Engineer: The target is human galectin-12: MSQPSGGRAPGTRIYSWSCPTVMSPGEKLDPIPDSFILQPPVFHPVVPYVTTIFGGLHAGKMVMLQGVVPLDAHRFQVDFQCGCSLCPRPDIAFHFNPRFHTTKPHVICNTLHGGRWQREARWPHLALRRGSSFLILFLFGNEEVKVSVNGQHFLHFRYRLPLSHVDTLGIFGDILVEAVGFLNINPFVEGSREYPAGHPFLLMSPRLEVPCSHALPQGLSPGQVIIVRGLVLQEPKHFTVSLRDQAAHAPVTLRASFADRTLAWISRWGQKKLISAPFLFYPQRFFEVLLLFQEGGLKLALNGQGLGATSMNQQALEQLRELRISGSVQLYCVHS

The starting nanobody, numbered sequentially along its chain, is: QVQLQESGGGLVQPGGSLRLSCAASGFTFDEYTMYWVRQAPEKGLEWVSDIHMSGGETYYKDSVKGRFTVSRDNAKNTLYLQMNSLKPEDAAQYYCARDSYEFSPGKNWFDVRGQGTQVTVSS

Modelled complex:
Amino acid sequence: MSQPSGGRAPGTRIYSWSCPTVMSPGEKLDPIPDSFILQPPVFHPVVPYVTTIFGGLHAGKMVMLQGVVPLDAHRFQVDFQCGCSLCPRPDIAFHFNPRFHTTKPHVICNTLHGGRWQREARWPHLALRRGSSFLILFLFGNEEVKVSVNGQHFLHFRYRLPLSHVDTLGIFGDILVEAVGFLNINPFVEGSREYPAGHPFLLMSPRLEVPCSHALPQGLSPGQVIIVRGLVLQEPKHFTVSLRDQAAHAPVTLRASFADRTLAWISRWGQKKLISAPFLFYPQRFFEVLLLFQEGGLKLALNGQGLGATSMNQQALEQLRELRISGSVQLYCVHS
Amino acid sequence: QVQLQESGGGLVQPGGSLRLSCAASGFTFDEYTMYWVRQAPEKGLEWVSDIHMSGGETYYKDSVKGRFTVSRDNAKNTLYLQMNSLKPEDAAQYYCARDSYEFSPGKNWFDVRGQGTQVTVSS
């Protein structure tokens, strides 16, 4: 087992910062289950950056890192830690360490357990480049984390420590971070831990315009997803996610109404079918809506939890041409 | 206690050769990637070469590639740097180092422990 020296207690310097809280002062928690609270993204954090992962890690979570590698970068690291203590150093379940100082950039992965680094794993051919933007996704499965870079699978790392003990994210070194995202995988792809391949998504800061129109030039096919990430406004009234055909008819609309706290499917003819689930949209809270399109209809997930479905034939799906989002929200991500 | 002792430096003319050695003790040598770094007067530490713990992968700074060869003997806990076709710009204090995974503001990425060995290239 390979154990590179961490050396003297340099961890005390790294962890001199207090663990940041993820909640703003004065924020009032609504009476919702903890499983529906979605951790909001962080934009332009200053590195070194250490933060709590809401609810800790478990299979089905993703962490997203958007940023830029500096022109003079030597290396940086992303640590998934069991706590944020300074002395003793916390265990690090997954240490992800891109290195740029050689003619063959590579990544070192390892685990710190009981103050001792374990067997080093090395991956060549890192797609990250000095001076370039990147999108890194960490997808946590049952037995391993998978990592993609810029939409392509890069590596996997089998857990050596229980994933359930990881509650802290640390980012250190030569990296400029534009956004950190705390995401859920697609809950409808059971038994499979897959990247959201084929759907380039970035967290936008500043926000997208609302109303937001997003073209669907070839309609929708079974297996496709639409993902909407946003923030509910301070005094919300309602918002909608509408799918429209070429004739500007909306055969399906998802409507959230805050006055009566209902979530409903609205048909082309205005018929309303309530979704029998708790209303989990709250003022000033981050949300993620996922619509999965399948033969015979579509499924809805909110914050990683499947909530409902409605019927729609495949030809109607193929005739859709526009996704429109309007109402009392700010939008940070709209992808199809 | 971790110890790294460099040796083999000296004075050579341009085009000459030297072989540096680094004797390691106080840790499990074959579990570490090892580095050669150098420091010229009034300059910071510069990476020169590294070698994987197995001995199977080696890397070199572009300016020394083809002239320097890093190697290790895990049975003897010793790291080597064969330096051929030496140039005046290679003159420096040479150190071996273990890889460091710890980050601290202002800390070098290399775990340097020894006094180093001086390489001087002059006509």
């Amino acid at each position: 087992m390979s154990q590179p020296s961490g050396g003297r207690a340099p961890g005390t310097r790294i962890y001199s910062w207090s663990c940041p809280t993820v909640m703003s002062p004065g924020e009032k928690l609504d009476p919702i289950p903890d499983s529906f609270i979605l951790q909001p993204p962080v934009f332009h954090p200053v590195v070194p950056y250490v933060t709590t992962i809401f609810g800790g890690l478990h299979a089905g979570k993703m962490v997203m890192l958007q940023g830029v590698v500096p022109l003079d970068a030597h290396r940086f690291q992303v640590d998934f830690q069991c706590g944020c203590s300074l002395c003793p150093r916390p265990d690090i379940a997954f240490h992800f360490n891109p290195r740029f100082h050689t003619t063959k950039p590579h990544v070192i992965c390892n685990t710190l357990h009981g103050g001792r680094w374990q067997r080093e794993a090395r991956w060549p051919h890192l797609a990250l480049r000095r001076g370039s933007s990147f999108l890194i996704l960490f997808l946590f499965g049952n037995e391993e984390v998978k990592v993609s870079v810029n939409g392509q699978h890069f590596l996997h790392f089998r857990y050596r420590l229980p994933l359930s003990h990881v509650d802290t994210l640390g980012i250190f070194g030569d990296i400029l971070v534009e956004a950190v995202g705390f995401l859920n995988i697609n809950p409808f792809v059971e038994g499979s831990r897959e990247y959201p391949a084929g759907h380039p998504f970035l967290l936008m800061s500043p926000r997208l315009e609302v109303p937001c129109s997003h073209a669907l030039p070839q309609g929708l096919s079974p297996g496709q997803v639409i993902i909407v990430r946003g923030l509910v406004l301070q005094e919300p009234k309602h918002f909608t996610v509408s799918l429209r055909d070429q004739a500007a008819h909306a055969p399906v609309t998802l409507r959230a109404s805050f006055a009566d706290r209902t979530l409903a499917w609205i048909s082309r003819w205005g018929q309303k079918k309530l979704i029998s689930a708790p209303f989990l949209f709250y003022p000033q809270r981050f949300f993620e809506v996922l619509l999965l399109f399948q033969e015979g209809g579509l499924k809805l997930a909110l914050n990683g939890q499947g909530l409902g479905a409605t019927s729609m034939n495949q030809q109607a799906l193929e005739q859709l041409r526009e996704l429109r989002i309007s109402g009392s929200v700010q939008l940070y991500c709209v992808h199809s | 206690q971790v110890q790294l002792q460099e040796s083999g430096g000296g004075l050579v003319q341009p085009g000459g050769s030297l072989r540096l050695s680094c004797a390691a003790s106080g840790f499990t040598f074959d579990e570490y990637t090892m580095y050669w770094v150098r420091q010229a007067p009034e300059k910071g530490l510069e990476w020169v070469s590294d070698i994987h713990m197995s001995g199977g992968e080696t890397y070199y700074k572009d300016s020394v590639k083809g002239r320097f060869t890093v190697s290790r003997d895990n049975a003897k806990n010793t790291l080597y740097l064969q330096m051929n076709s030496l140039k005046p710009e290679d003159a420096a204090q040479y150190y071996c180092a273990r890889d460091s995974y710890e980050f601290s503001p202002g800390k070098n990425w290399f775990d340097v422990r020894g006094q180093g060995t001086q390489v001087t290239v002059s006509s």

Analyst: All structures and outcomes here are computed predictions, with no binding measurements behind them.

Engineer: The first trial changes the binder's Glu57 to Gln in CDR2 and Glu102 to Thr in CDR3. The start has no reliable pose, so their contacts are unknown. Is predicted binding stronger or weaker?

Analyst: Weaker, so the start remains the baseline. This variant cannot be placed reliably either, leaving no contacts to explain the decline.

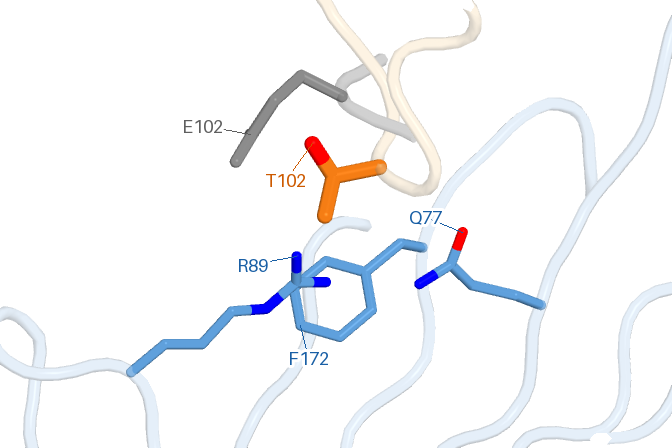
Glu102 to Thr, with the old binder overlaid on the new pose, the old side chain gray, the new orange, and target Gln77, Arg89 and Phe172 blue. These views use one predicted model apiece and draw its polar contacts as dashes; the description keeps to bonds found in a majority of the models.

Engineer: From that same uncertain start, are Glu31 to Thr in CDR1, plus Tyr101 to Ile and Phe110 to Tyr in CDR3, predicted to strengthen binding?

Analyst: No, it appears comparable, and the baseline stays. Thr31 grazes target Trp117 and Gln118, Ile101 rests against Trp117 and hydrogen-bonds through backbone to Arg89, and Tyr110 hydrogen-bonds to target His74. These contacts bring no evident advantage.

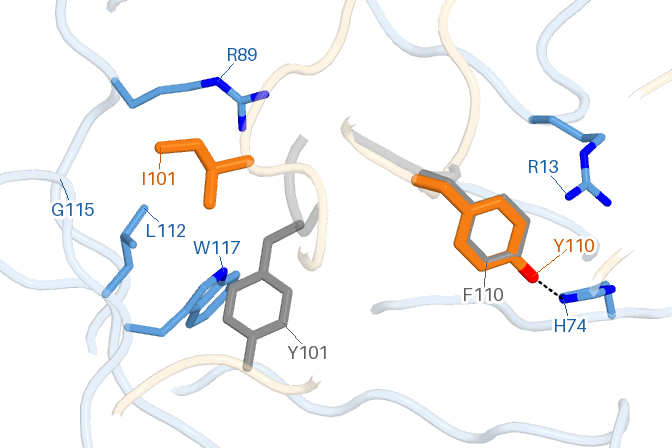
Tyr101 to Ile and Phe110 to Tyr, overlaid near target His74, Arg89 and Trp117.

Engineer: Still without known contacts, what would you anticipate from Glu31 to Asp, with Met53 to Ser and Glu57 to Asp in CDR2?

Analyst: A predicted improvement, which becomes the baseline. Asp31 forms a salt bridge with target Arg119, Asp57 does so with Arg122, and Ser53 brushes target Glu120. Shorter side chains may let the loops settle against these arginines, though no mutation can be credited alone.

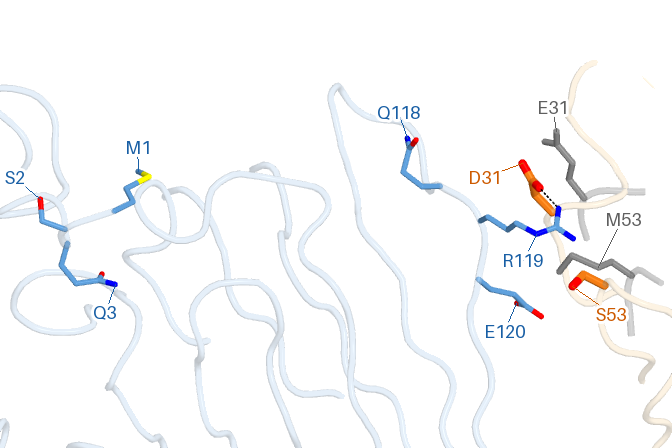
Glu31 to Asp and Met53 to Ser, with target Gln118, Arg119 and Glu120.

Engineer: Next are Asp31 to Glu and Glu102 to Val. Asp31 pairs with target Arg119, while Glu102 pairs with target Arg89 and hydrogen-bonds to Trp117. Is this a stronger or weaker binder than the baseline?

Analyst: Far weaker in the prediction, so both are dropped. No dependable pose remains. Lengthening one acid and removing the other may disrupt both salt bridges.

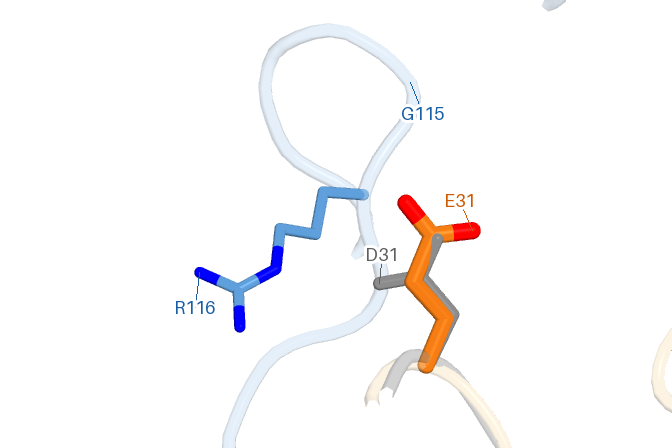
Asp31 to Glu, overlaid near target Gly115 and Arg116.

Engineer: Take Asp30 to Trp in CDR1, where the aspartate only skims target Arg119. Does the variant gain or lose predicted affinity?

Analyst: Neither, so Asp30 stays. Trp30 finds no lasting contact, suggesting a peripheral position. Binder Asp31 switches its salt bridge from target Arg119 to Arg116, while binder Thr33 and His52 gain hydrogen bonds to Arg122 and Glu120, respectively.

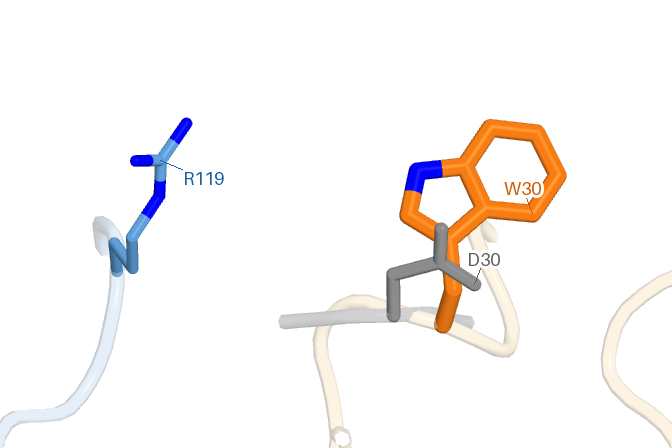
Asp30 to Trp, with target Arg119.

Engineer: Now come Asp31 to Glu, Thr33 to Phe and Ser53 to Met. Asp31 pairs with target Arg119, and Thr33 hydrogen-bonds to target Glu120, which Ser53 lightly touches. Which word fits the modelled binding, stronger or weaker?

Analyst: Weaker, by a wide margin, and the baseline holds. The binder's placement becomes uncertain. Phenylalanine lacks threonine's hydroxyl, and all three replacements are larger, so crowding around target Arg119 and Glu120 is plausible.

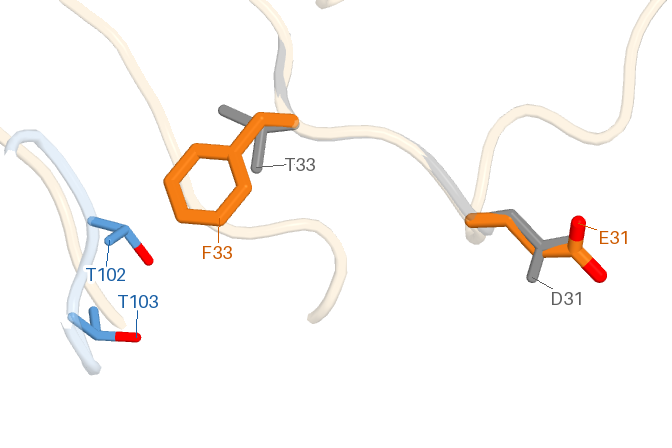
Thr33 to Phe and Asp31 to Glu, overlaid near target Thr102 and Thr103.

Engineer: What about Asp99 to Glu in CDR3? The aspartate bridges target Arg75 and Arg99, close to the like-charged Glu120. Is the variant predicted to bind more strongly?

Analyst: No, it appears to bind far more weakly and is set aside. It has no convincing pose despite an unchanged charge. The extra methylene probably moves the carboxylate out of position between the arginines.

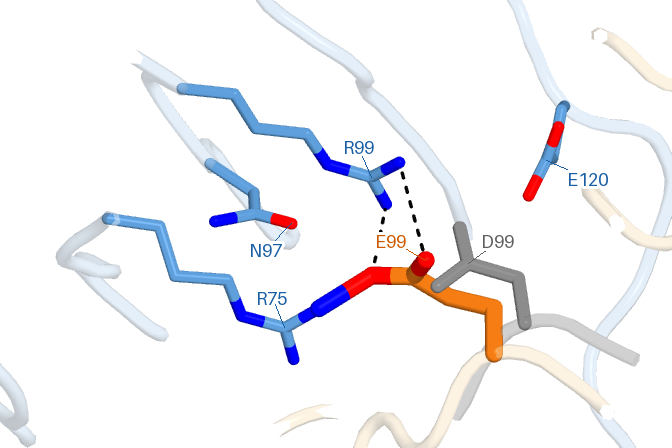
Asp99 to Glu, with target Arg75, Asn97, Arg99 and Glu120.

Engineer: Consider Phe103 to Leu in CDR3, where the ring lies against target Phe172 and Gly173. What would you expect?

Analyst: An improvement in predicted binding, and Leu103 joins the baseline. It nestles against target Arg75, Phe76, Gln77 and Phe172, with a backbone hydrogen bond to Gln77. Binder Ser53 and Tyr101 gain backbone hydrogen bonds to target Glu120 and His95, while Ser100 loses its bond to Arg75. The smaller, branched side chain may seat better on these strands.

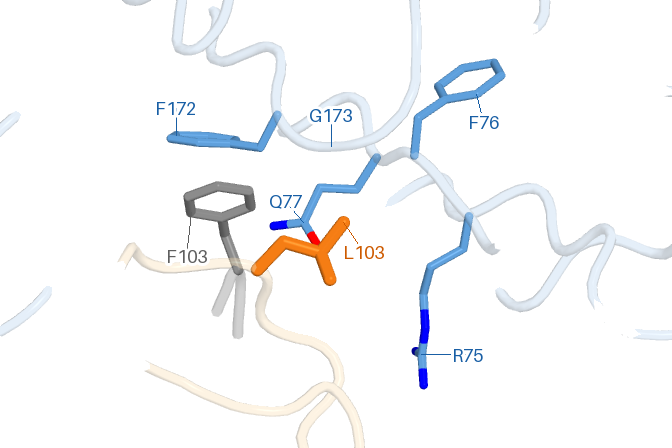
Phe103 to Leu, with target Arg75, Phe76, Gln77 and Phe172.

Engineer: This trial combines Glu102 to Gly and Ser104 to His. Glu102 pairs with target Arg89, and Ser104 has no consistent partner. Is the modelled binder stronger or weaker than the baseline?

Analyst: About on par, so neither is kept. Gly102 loses the salt bridge, but His104 meets target Pro4 and hydrogen-bonds to Tyr15 and Arg89. Binder Asp50 and Trp109 lose contact with target His101. Gains near the target's N-terminus may offset the losses.

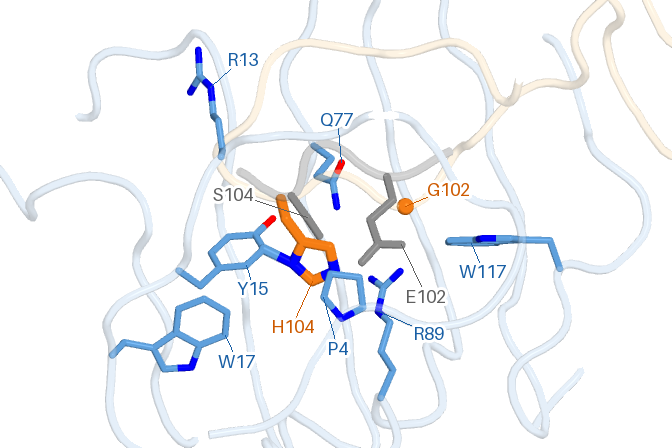
Ser104 to His and Glu102 to Gly, overlaid near target Pro4, Tyr15 and Arg89.

Engineer: Try Asp50 to Leu in CDR2 with Asp99 to Tyr. Asp50 hydrogen-bonds to target His101, and Asp99 bridges target Arg75 and Arg99. Is affinity gained or lost?

Analyst: Predicted affinity falls sharply, so both aspartates stay. No trustworthy pose emerges. Neither replacement offers negative charge to this basic patch, a likely cause, although their effects cannot be separated.

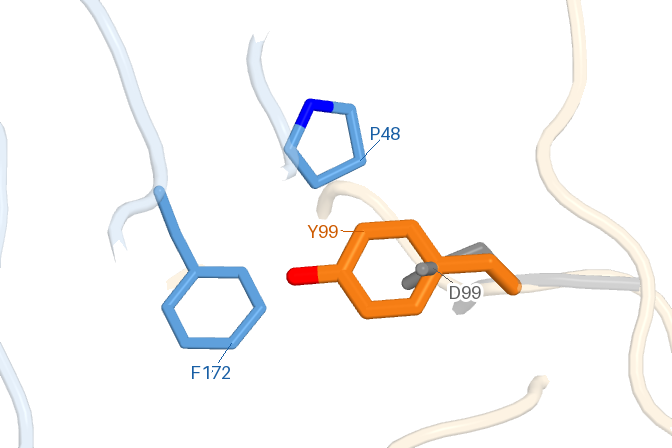
Asp99 to Tyr, overlaid near target Pro48 and Phe172.

Engineer: Next are His52 to Tyr in CDR2 and Ser104 to Tyr. His52 leans on target His106 and Arg122, hydrogen-bonding to the latter, while Ser104 lacks a steady partner. Stronger or weaker?

Analyst: Stronger, by prediction, and both enter the baseline. Tyr52 hydrogen-bonds to target Arg99 and His106 and lies against His106, Ile108 and Arg122. Tyr104 covers target Leu86 and Phe172. Binder Pro105 now meets target Pro48, though Tyr101 loses its bond to His95. The larger rings probably fill unused space, but either could supply the gain.

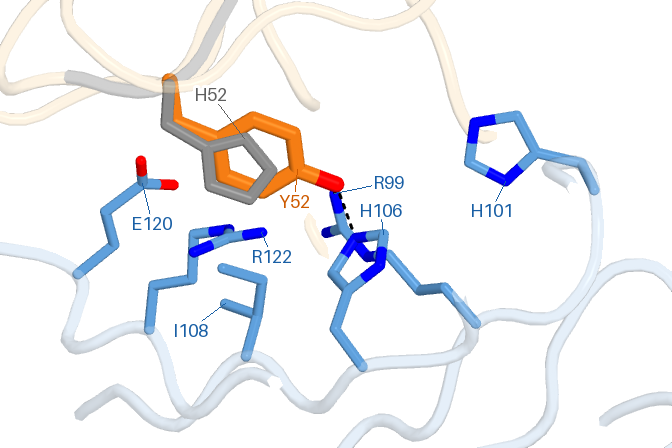
His52 to Tyr, with target Arg99, His106, Ile108 and Arg122.

Engineer: Take Tyr32 to Val, Tyr59 to His and Tyr101 to Arg, one in each CDR. Tyr32 touches target Trp117; Tyr59 meets target Thr102, His106 and Arg122; Tyr101 contacts target Ile108, Trp117 and Glu120. Is stronger binding predicted?

Analyst: No, it appears much weaker, and the tyrosines stay. The pose is no longer well defined. Lost aromatic packing and added positive charge on an arginine-rich surface could both contribute.

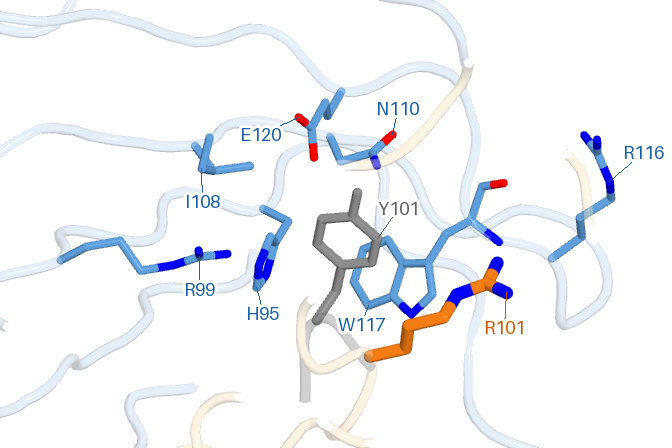
Tyr101 to Arg, with target Arg99, Ile108, Trp117 and Glu120.

Engineer: What would you anticipate from Asp31 to Arg, Glu102 to Ser and Pro105 to Gln? The acids pair with target Arg119 and Arg89, and the proline rests on target Pro48.

Analyst: A decline in computed binding, leaving the baseline unchanged. Arg31 touches target Gln118 but puts positive charge beside Arg119. Ser102 only hydrogen-bonds to target Arg89, and Gln105 has no stable contact. Binder Thr33, Tyr35 and Tyr52 also lose hydrogen bonds. Repulsion and lost contacts probably act together.

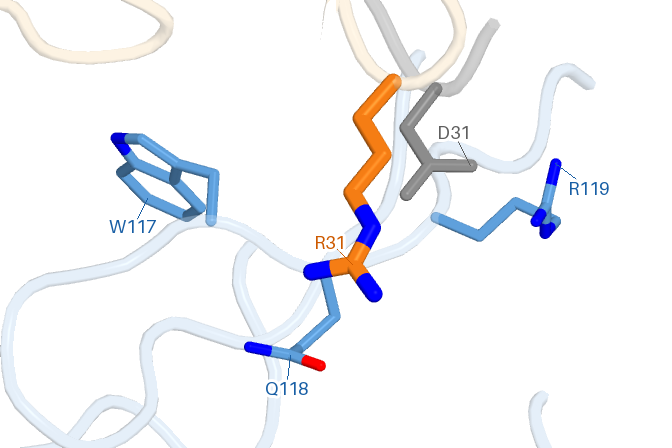
Asp31 to Arg, with target Trp117, Gln118 and Arg119.

Engineer: And Glu102 to Tyr alone, at the position paired with target Arg89? Is that stronger or weaker than the baseline?

Analyst: It is predicted to be weaker, so Glu102 stays. Tyr102 hydrogen-bonds to target Arg89 and presses against it, Ile92, Trp117 and Phe172. Meanwhile, binder Tyr52 trades its contacts with target Arg99 and His106 for Glu120 and the Arg122 backbone. The added packing apparently cannot repay that shift and the missing salt bridge.

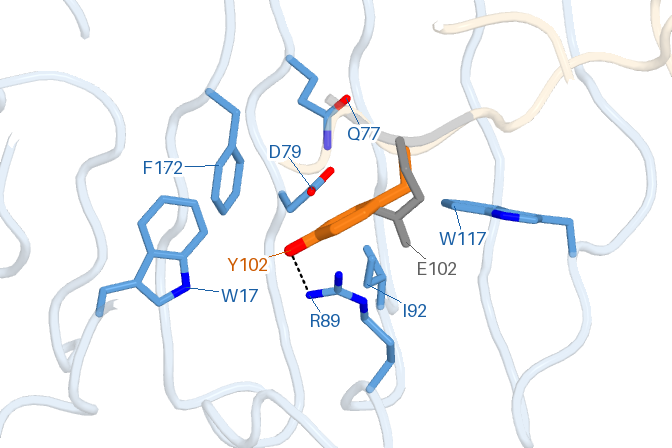
Glu102 to Tyr, with target Arg89, Ile92, Trp117 and Phe172.

Engineer: Which design is best overall?

Analyst: The one carrying Asp31, Tyr52, Ser53, Asp57, Leu103 and Tyr104. It has a confidently modelled interface and far better predicted binding than the start: QVQLQESGGGLVQPGGSLRLSCAASGFTFDDYTMYWVRQAPEKGLEWVSDIYSSGGDTYYKDSVKGRFTVSRDNAKNTLYLQMNSLKPEDAAQYYCARDSYELYPGKNWFDVRGQGTQVTVSS

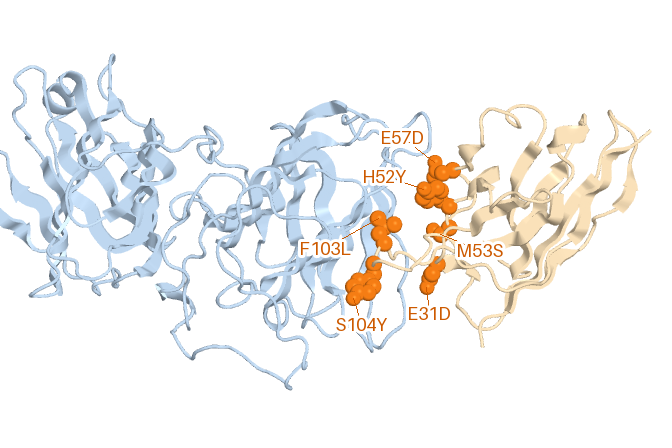
The whole complex, with the target pale blue, the binder pale orange, and side chains that differ from the start as orange spheres.

Engineer: What does this target want from a binder?

Analyst: The predictions favor acids facing its arginines: binder Asp31 at Arg119, Asp57 at Arg122, Asp99 between Arg75 and Arg99, and Glu102 at Arg89. Small polar residues at binder positions 33 and 53 suit target Glu120.

For packing, they favor tyrosines at binder positions 32, 52, 59 and 101, across target Trp117, Ile108 and His106, with Leu103 and Tyr104 around target Phe172. Single mutations support the choices at 99, 102 and 103; the rest depend on grouped mutations and contacts.

They disfavor lengthening Asp99 or exchanging Glu102 for tyrosine. Less certainly, they argue against bulk at 33 and 53, glutamate or arginine at 31, and stripping out the interface tyrosines.